Nanobody substitutions at the ApaG interface

The nanobody covered a stretch of β-strands and adjoining loops on ApaG, a protein from Gammaproteobacteria. This surface mixed small serine, glycine and alanine residues with exposed hydrophobic side chains and a few charged groups.

Target sequence: MNTAQLKLQQSIEVKVQPRYLPEHSNEELAEYTFAYTVRIANNSEQSVQLLARHWIITDGNNTIREVEGEGVVGQQPDIMPGESYSYSSGAILSTKTGTMEGSYKMRSFEGVDFNAIIEPFGLVHPNSLQ

Starting nanobody: QVQLQESGGGLVQAGGSLRLSCTYSGQGSIIVAMGWFRQAPGKERETVATISLIDGSTQYADAVKGRFTISRDNAKDTVYLEMNSLKPEDTAVYYCASYSVRKGVNDHLNWGQGTQVTVSS

Backbone model:
């Protein structure tokens, strides 16, 4: 990873807010559905485009799944300097707890490919907090 | 698997209005977003409007802002595109699309078959 890639990576802030969706869950079948809202802030001086996502999802039994695909929710947004992009999606776990982490593949308008990092966050059913 | 069915396309005079409908269903899938896309002859398919089924937020292409409105009716499992002040440039095949998640599989995008909208001058 060269200096330009590192500067771009460090300038993209990814924040994720998860929540449990009881109306989309089936506890009898061990289907625990979580929504998560992602905010991607571009603090660099270049416009960037989100090209692809890579998620690593770990459930409460330490089973790991990876999800890769182009875009997010069918979009490859451009994010101008000082702006942010938000979207919501979901995950269905077989356990009441788990974690998600990963990266977005990005490209600056000057043609530099780099990754924006998604720091690990927890997916936690409300009853698991007692 | 998600199933999508569009309706409401047709021929309309410039300045007129149409409403497109897309009924969605799916066993074992959670639909997290819906959208309308369009493709004019000789052009690439482009996003028109999207709506999150999680928080209700919407996004629009610049060319349609202020003229088109995407909305949903959860009771009928239907998403609408209200198209007002139509222009000849809006002539295209309009596609409904869904973005869904399933247990144990990757997220994926599903497409409807499309409905023709023709705006005459």
């Amino acid at each position: 990873m060269n200096t330009a890639q590192l500067k771009l990576q460090q300038s993209i802030e990814v924040k994720v807010q998860p929540r449990y969706l009881p109306e989309h869950s089936n506890e009898e079948l061990a289907e625990y559905t979580f929504a998560y809202t992602v905010r991607i802030a571009n603090n660099s001086e270049q416009s960037v485009q989100l090209l692809a996502r890579h998620w690593i999802i770990t459930d409460g039994n330490n089973t790991i799944r990876e999800v890769e695909g182009e875009g997010v929710v069918g979009q490859q947004p451009d994010i101008m300097p000082g702006e942010s992009y938000s979207y919501s999606s979901g995950a269905i776990l077989s356990t009441k707890t788990g974690t998600m982490e990963g990266s977005y593949k990005m490209r600056s308008f000057e043609g530099v490919d780099f990754n924006a990092i998604i720091e690990p966050f927890g997916l936690v059913h409300p009853n698991s907090l007692q | 698997q998600v199933q999508l069915q569009e309706s409401g396309g047709g021929l309309v005079q410039a300045g007129g209005s149409l409403r497109l409908s897309c009924t969605y269903s799916g066993q074992g899938s959670i639909i997290v977003a819906m959208g309308w896309f369009r493709q004019a002859p000789g052009k690439e398919r482009e996003t028109v409007a999207t709506i999150s089924l999680i928080d209700g937020s919407t996004q629009y292409a610049d060319a349609v802002k202020g003229r088109f409105t995407i909305s949903r009716d959860n009771a009928k499992d239907t998403v609408y595109l209200e198209m007002n002040s139509l222009k000849p440039e809006d002539t295209a095949v309009y596609y409904c699309a869904s973005y869904s998640v399933r247990k144990g599989v990757n997220d994926h995008l599903n497409w409807g078959q499309g409905t023709q909208v023709t705006v005459s001058s």

All structures and binding effects were predicted by computation, and none was measured. Numbering is sequential along each chain, not by an antibody scheme. Each mutant was made from, and compared with, the parent sequence, meaning the best nanobody up to that point.

1. D55Y+K103Y+N106Y sharply lowered predicted affinity. In the parent sequence, D55 hydrogen-bonded to target S88, K103 to target S94 and the A30 backbone, and N106 lay against target V67. The mutant could not be placed reliably. Three bulky rings may have been too much for sites occupied by slimmer polar side chains.

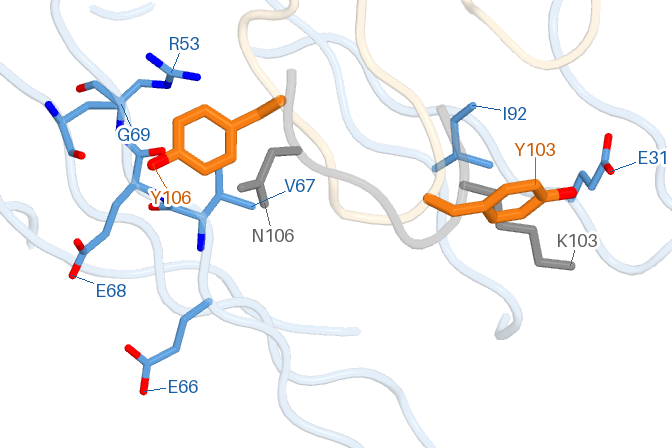
K103Y+N106Y laid onto the parent pose near target E31, V67 and I92, with old side chains gray, new ones orange and target residues blue. The close-ups each come from a single predicted structure, whose polar contacts are dashed; the discussion ignores those that don't recur across predictions.

2. Y99F+D107E was favored by the calculation and became the parent sequence. Binder D107 had scarcely reached the target, whereas glutamate, one methylene longer, formed a salt bridge with target R53 and hydrogen bonds to target S89 and the V73 backbone. Without its hydroxyl, binder residue 99 gave up a hydrogen bond to R53 but rested against target G74 as well as V73. The longer reach of the acid plausibly helped, although neither substitution was tested alone.

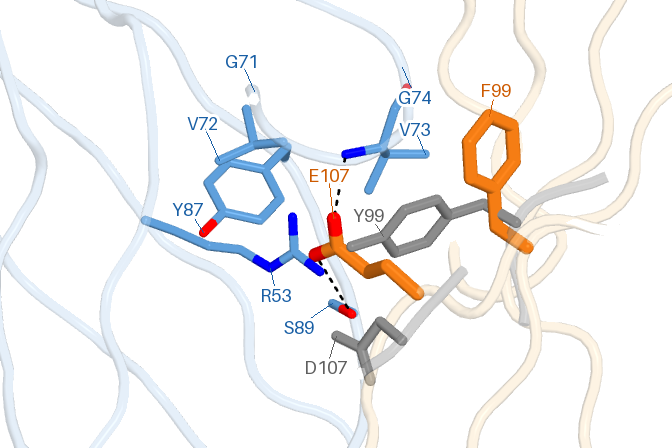
Y99F+D107E with target R53, V73, G74 and S89.

3. V32E+F99L+E107L was computed to be strongly unfavorable, and no dependable binding mode emerged. Leucine at 107 could not keep the salt bridge to target R53, leucine at 99 removed the ring from target V73 and G74, and glutamate brought a charge where V32 had touched target S89. Any of these could have contributed.

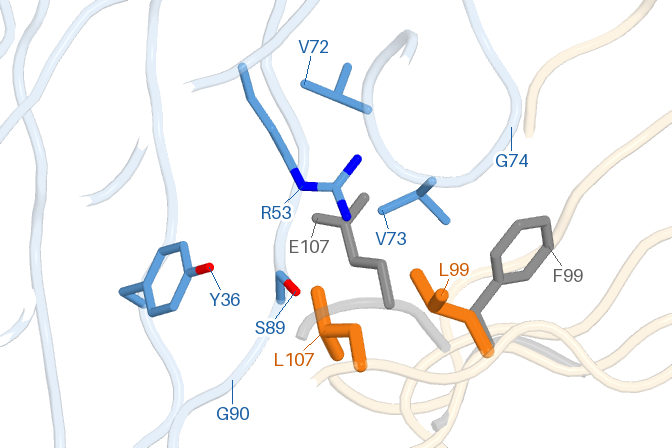
F99L+E107L laid onto the parent pose beside target R53, V73, G74 and S89.

4. With V101T+G104D, predicted affinity fell. Threonine kept the valine's packing against target G90, A91 and I92 and added a hydrogen bond to the G90 backbone. Aspartate formed a salt bridge with target R65, which the glycine had only grazed. These added contacts did not explain the decline; the loop may have needed glycine's backbone freedom.

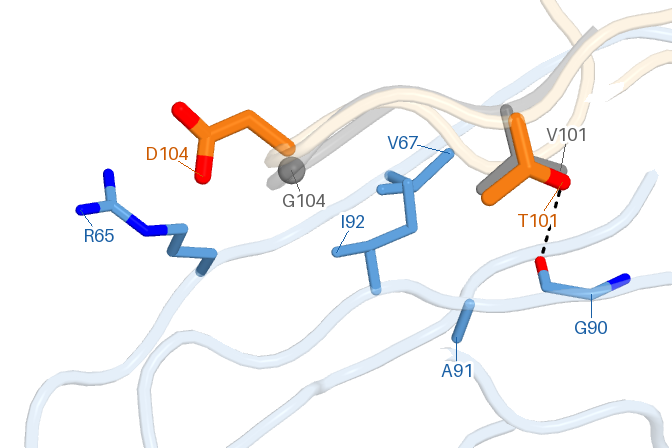
V101T+G104D with target R65, G90, A91 and I92.

5. A33T+T50I+V101W ranked far lower. The nanobody shifted, and the large indole lay on target S89, G90 and I92, without valine's contact to A91. Isoleucine at 50 lost the hydrogen bond to target Q75, and binder D55 lost its bond to target S88. New contacts from binder T33 to target V73 and the S88 backbone apparently did not compensate.

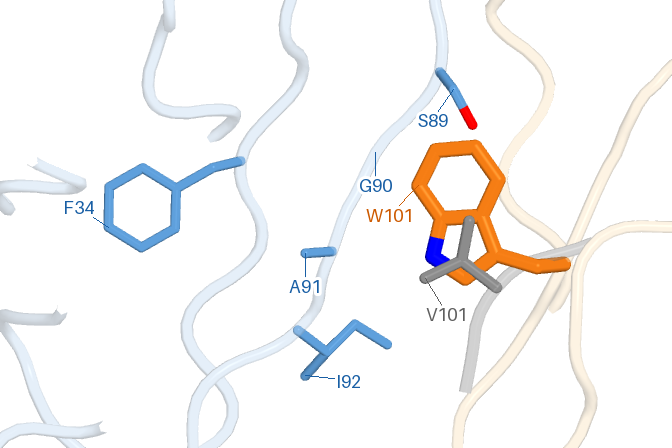
V101W beside target S89, G90, A91 and I92.

6. F99Y+N106S was expected to reduce affinity greatly. In the parent sequence, N106 hydrogen-bonded to target Y36 and R53, while the shorter serine kept only the packing against target V67. Tyrosine covered target V73 and G74 as phenylalanine had, without recovering its original bond to R53. Binder T47 and T50 also lost their hydrogen bonds to target G74 and Q75, so the cost may have been spread over several sites.

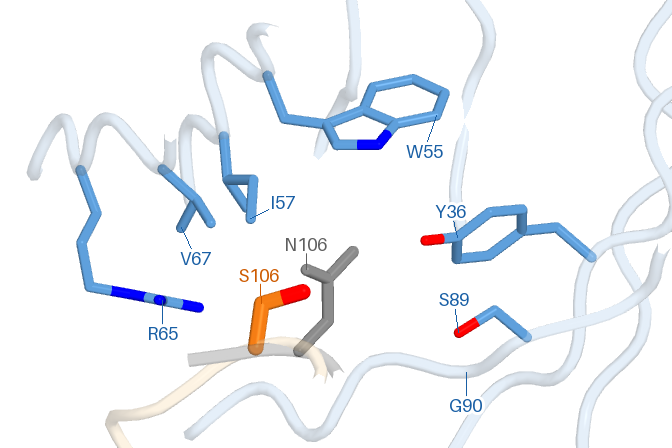
N106S near target Y36, W55 and V67.

7. The calculation disfavored Q59M+N106Q. Methionine preserved the packing against target Q75 and Y85, but glutamine at 106, despite sharing asparagine's amide, made no hydrogen bonds to target Y36 or R53. Binder K103 also lost its bond to target S94. Which of these changes mattered was unresolved.

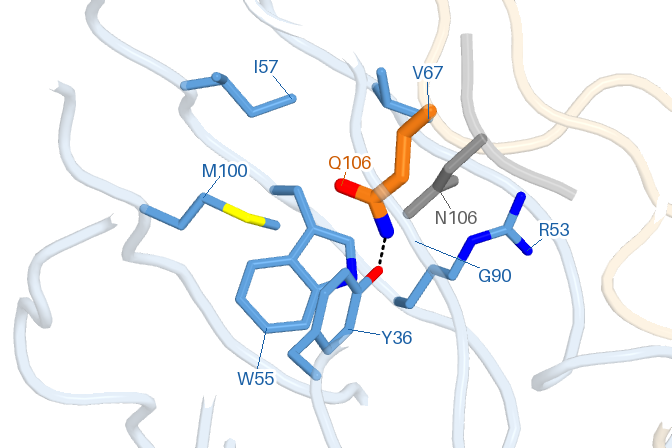
N106Q with target Y36, R53 and V67.

8. V101M+G104A caused a steep fall in predicted affinity and left the complex uncertain. Binder V101 had fitted against target G90, A91 and I92, while G104 had only brushed target R65 and V67. A longer side chain against the strand, a less flexible loop, or both may have spoiled the fit of CDR3.

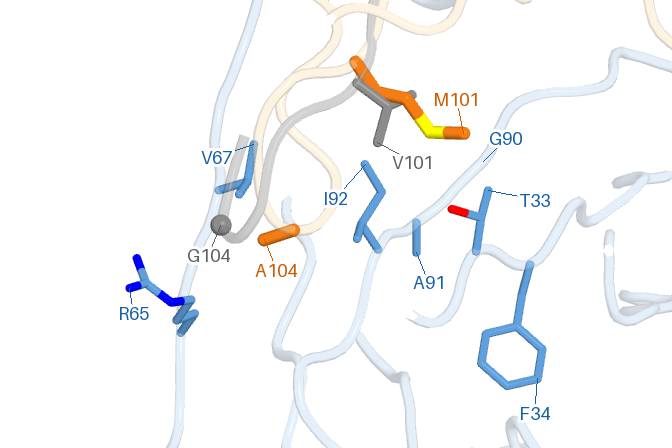
V101M+G104A near target R65, V67, G90 and I92.

9. Predicted affinity rose with I30F+N106G, and both substitutions were carried forward. Isoleucine had contacted only target H24, whereas the broader phenyl ring spanned target L21, H24 and T33. Glycine at 106 surrendered the hydrogen bonds to target Y36 and R53 and nearly all contact with V67. Those bonds were therefore dispensable in this combination, perhaps offset by the aromatic packing or by a more pliable loop.

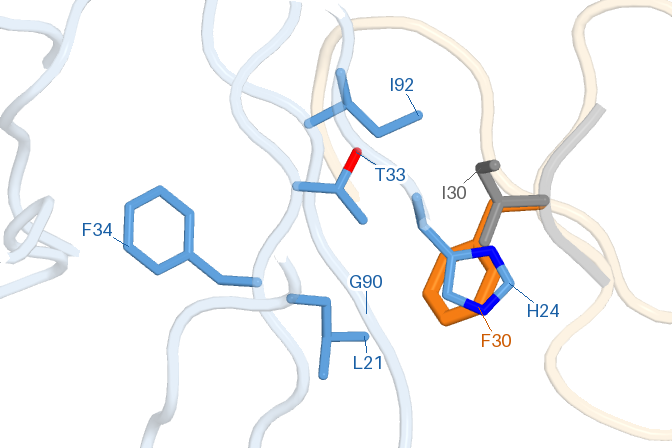
I30F with target L21, H24 and T33.

10. F30Q+V101R was strongly disfavored, and the calculation found no trustworthy placement. The substitutions replaced the ring on target L21, H24 and T33 with an amide, and the compact valine on target G90 to I92 with a long cation. Loss of nonpolar packing was a likely cause.

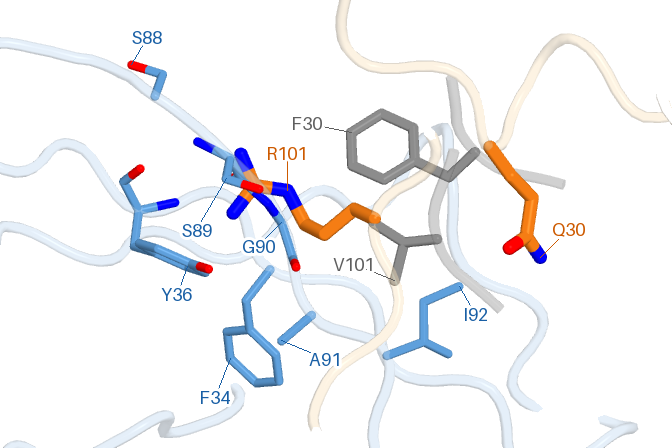
F30Q+V101R laid onto the parent pose near target F34, G90, A91 and I92.

11. I54K+R102S+K103R ranked much lower. Binder I54 had nestled against target A35, S88 and S89, but lysine barely reached S88, and the neighboring binder D55 lost its hydrogen bond there. Position 102 stayed at the margin of the interface. Arginine at 103 gained a salt bridge with target E31, which seemingly could not make up for the contacts lost in CDR2.

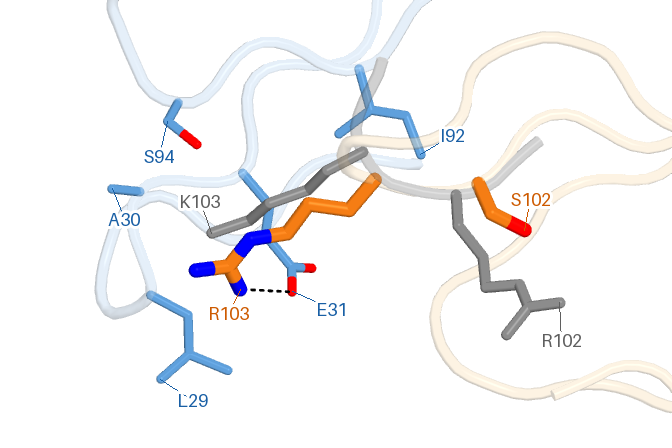
R102S+K103R beside target E31, I92 and S94.

12. F30I+F99L was computed to be highly unfavorable and gave no reliable complex. Both positions stayed hydrophobic, but the rings that had covered target L21, H24 and T33 at one site and V73 and G74 at the other were gone. This suggested that at least one site needed a broad, flat side chain.

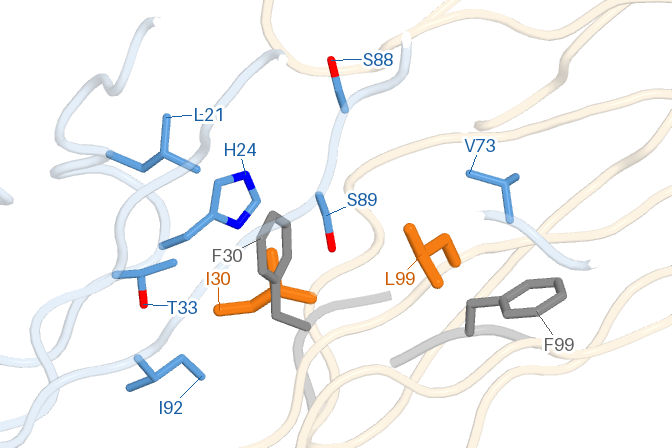
F30I+F99L with target L21, H24, T33 and V73.

13. R102A+G104N left predicted affinity essentially unchanged, and the parent sequence was retained. Arginine and alanine at 102 both made only glancing contact with target I92. Asparagine at 104 lost the glycine's backbone hydrogen bond to I92 and sat loosely near target R65, I92 and S94. Neither the arginine nor that bond appeared essential, and glycine was not the only residue tolerated at 104.

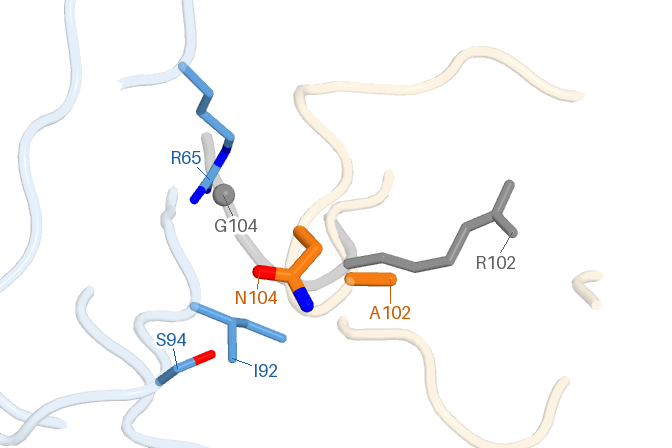
R102A+G104N near target R65, I92 and S94, with the parent laid onto the mutant's pose.

14. For F99P+G104D, predicted affinity dropped steeply. Proline touched target V73 but no longer G74, and binder T47 and T50 lost their hydrogen bonds to that target loop. Aspartate at 104 lost the backbone bond to target I92 and this time formed no salt bridge. The missing ring, proline's rigid backbone and the added charge were all possible causes.

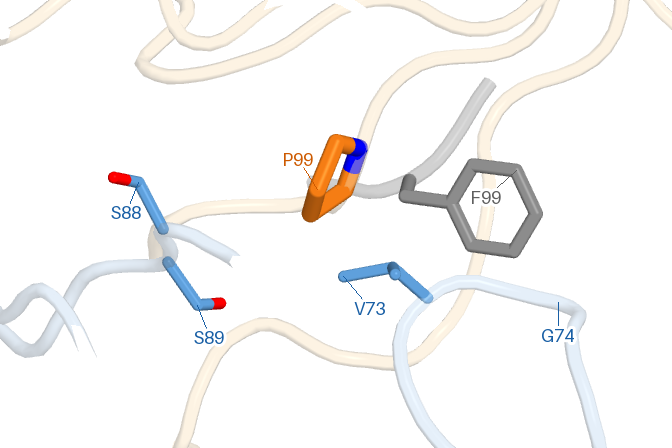
F99P beside target V73, G74, S88 and S89.

15. F30R+I54T was expected to reduce affinity severely, and its binding mode could not be established. Arginine put a charge where the ring had met target L21, H24 and T33, while threonine offered less nonpolar surface to target A35, S88 and S89. Two packing sites were probably weakened at once.

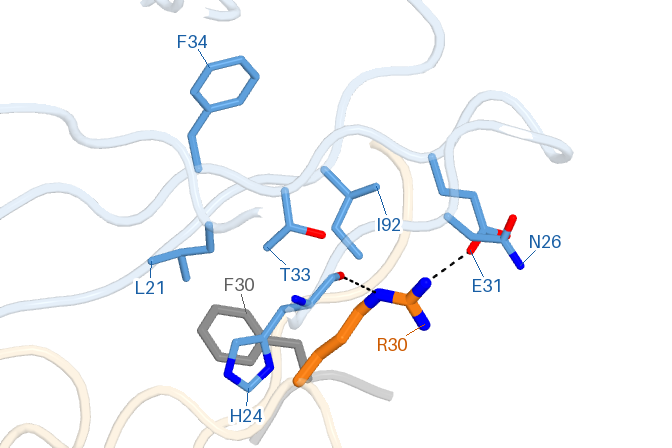
F30R near target L21, H24, E31 and T33.

16. S57K+V101T+L109V ranked higher and was kept. Serine at 57 had made no lasting contact, whereas the longer lysine hydrogen-bonded to the backbone of target S86. Threonine, close to valine in shape, preserved the packing on target G90, A91 and I92, and position 109 stayed off the interface. Binder F30 also gained contact with target G90, and binder Q59 a hydrogen bond to target Y85. No single substitution could be credited, but the tolerance of V101T here pointed to G104D as the likelier liability in mutant 4.

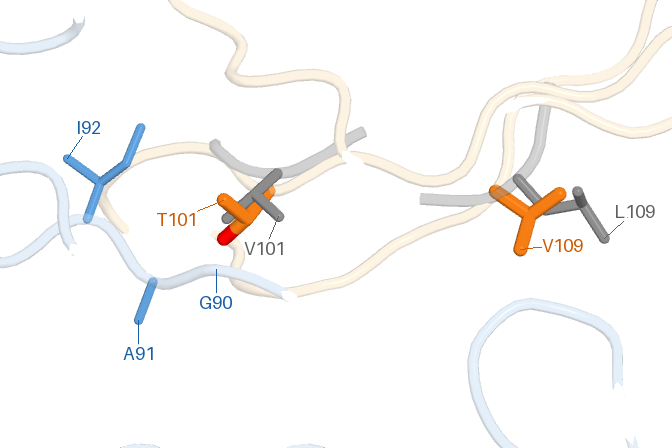
V101T+L109V with target G90, A91 and I92.

Mutant 16 was the best design overall, with predicted affinity far above that of the starting nanobody. It carried I30F+S57K+Y99F+V101T+N106G+D107E+L109V.

Final nanobody: QVQLQESGGGLVQAGGSLRLSCTYSGQGSFIVAMGWFRQAPGKERETVATISLIDGKTQYADAVKGRFTISRDNAKDTVYLEMNSLKPEDTAVYYCASFSTRKGVGEHVNWGQGTQVTVSS

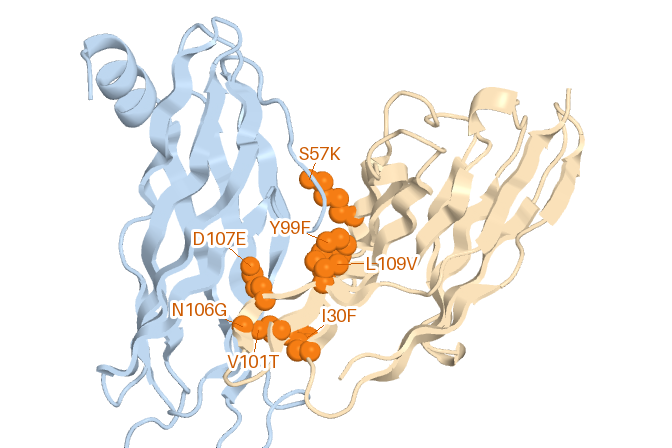
The final complex, with ApaG pale blue, the nanobody pale orange and side chains that differ from the start as orange spheres.

Because substitutions were always combined, the preferences of this target remained inferences. For packing, the predictions favored phenylalanine at binder position 30 over target L21, H24 and T33, another at 99 over target V73 and G74, and isoleucine at 54 against target A35, S88 and S89. Binder position 101, lying on target G90 to I92, suited a small β-branched residue, either valine or threonine.

Among polar contacts, the predictions favored glutamate at binder 107, which in the final model paired with target R53 and hydrogen-bonded to target Y36 and S89. Binder T47, T50, K57 and Q59 supplied hydrogen bonds to target G74, Q75, S86 and Y85, respectively, and binder K103 lay along target E31, I92 and S94. Glycine was accommodated at binder 104 and 106, and position 102 appeared to contribute little. The disfavored combinations, and so the ones to avoid, removed the rings at 30 or 99, made 54 polar, enlarged 101, placed aspartate at 104 or took the acid from 107. An extra salt bridge to target R65 or E31 was not enough to raise predicted affinity in the mutants that formed one.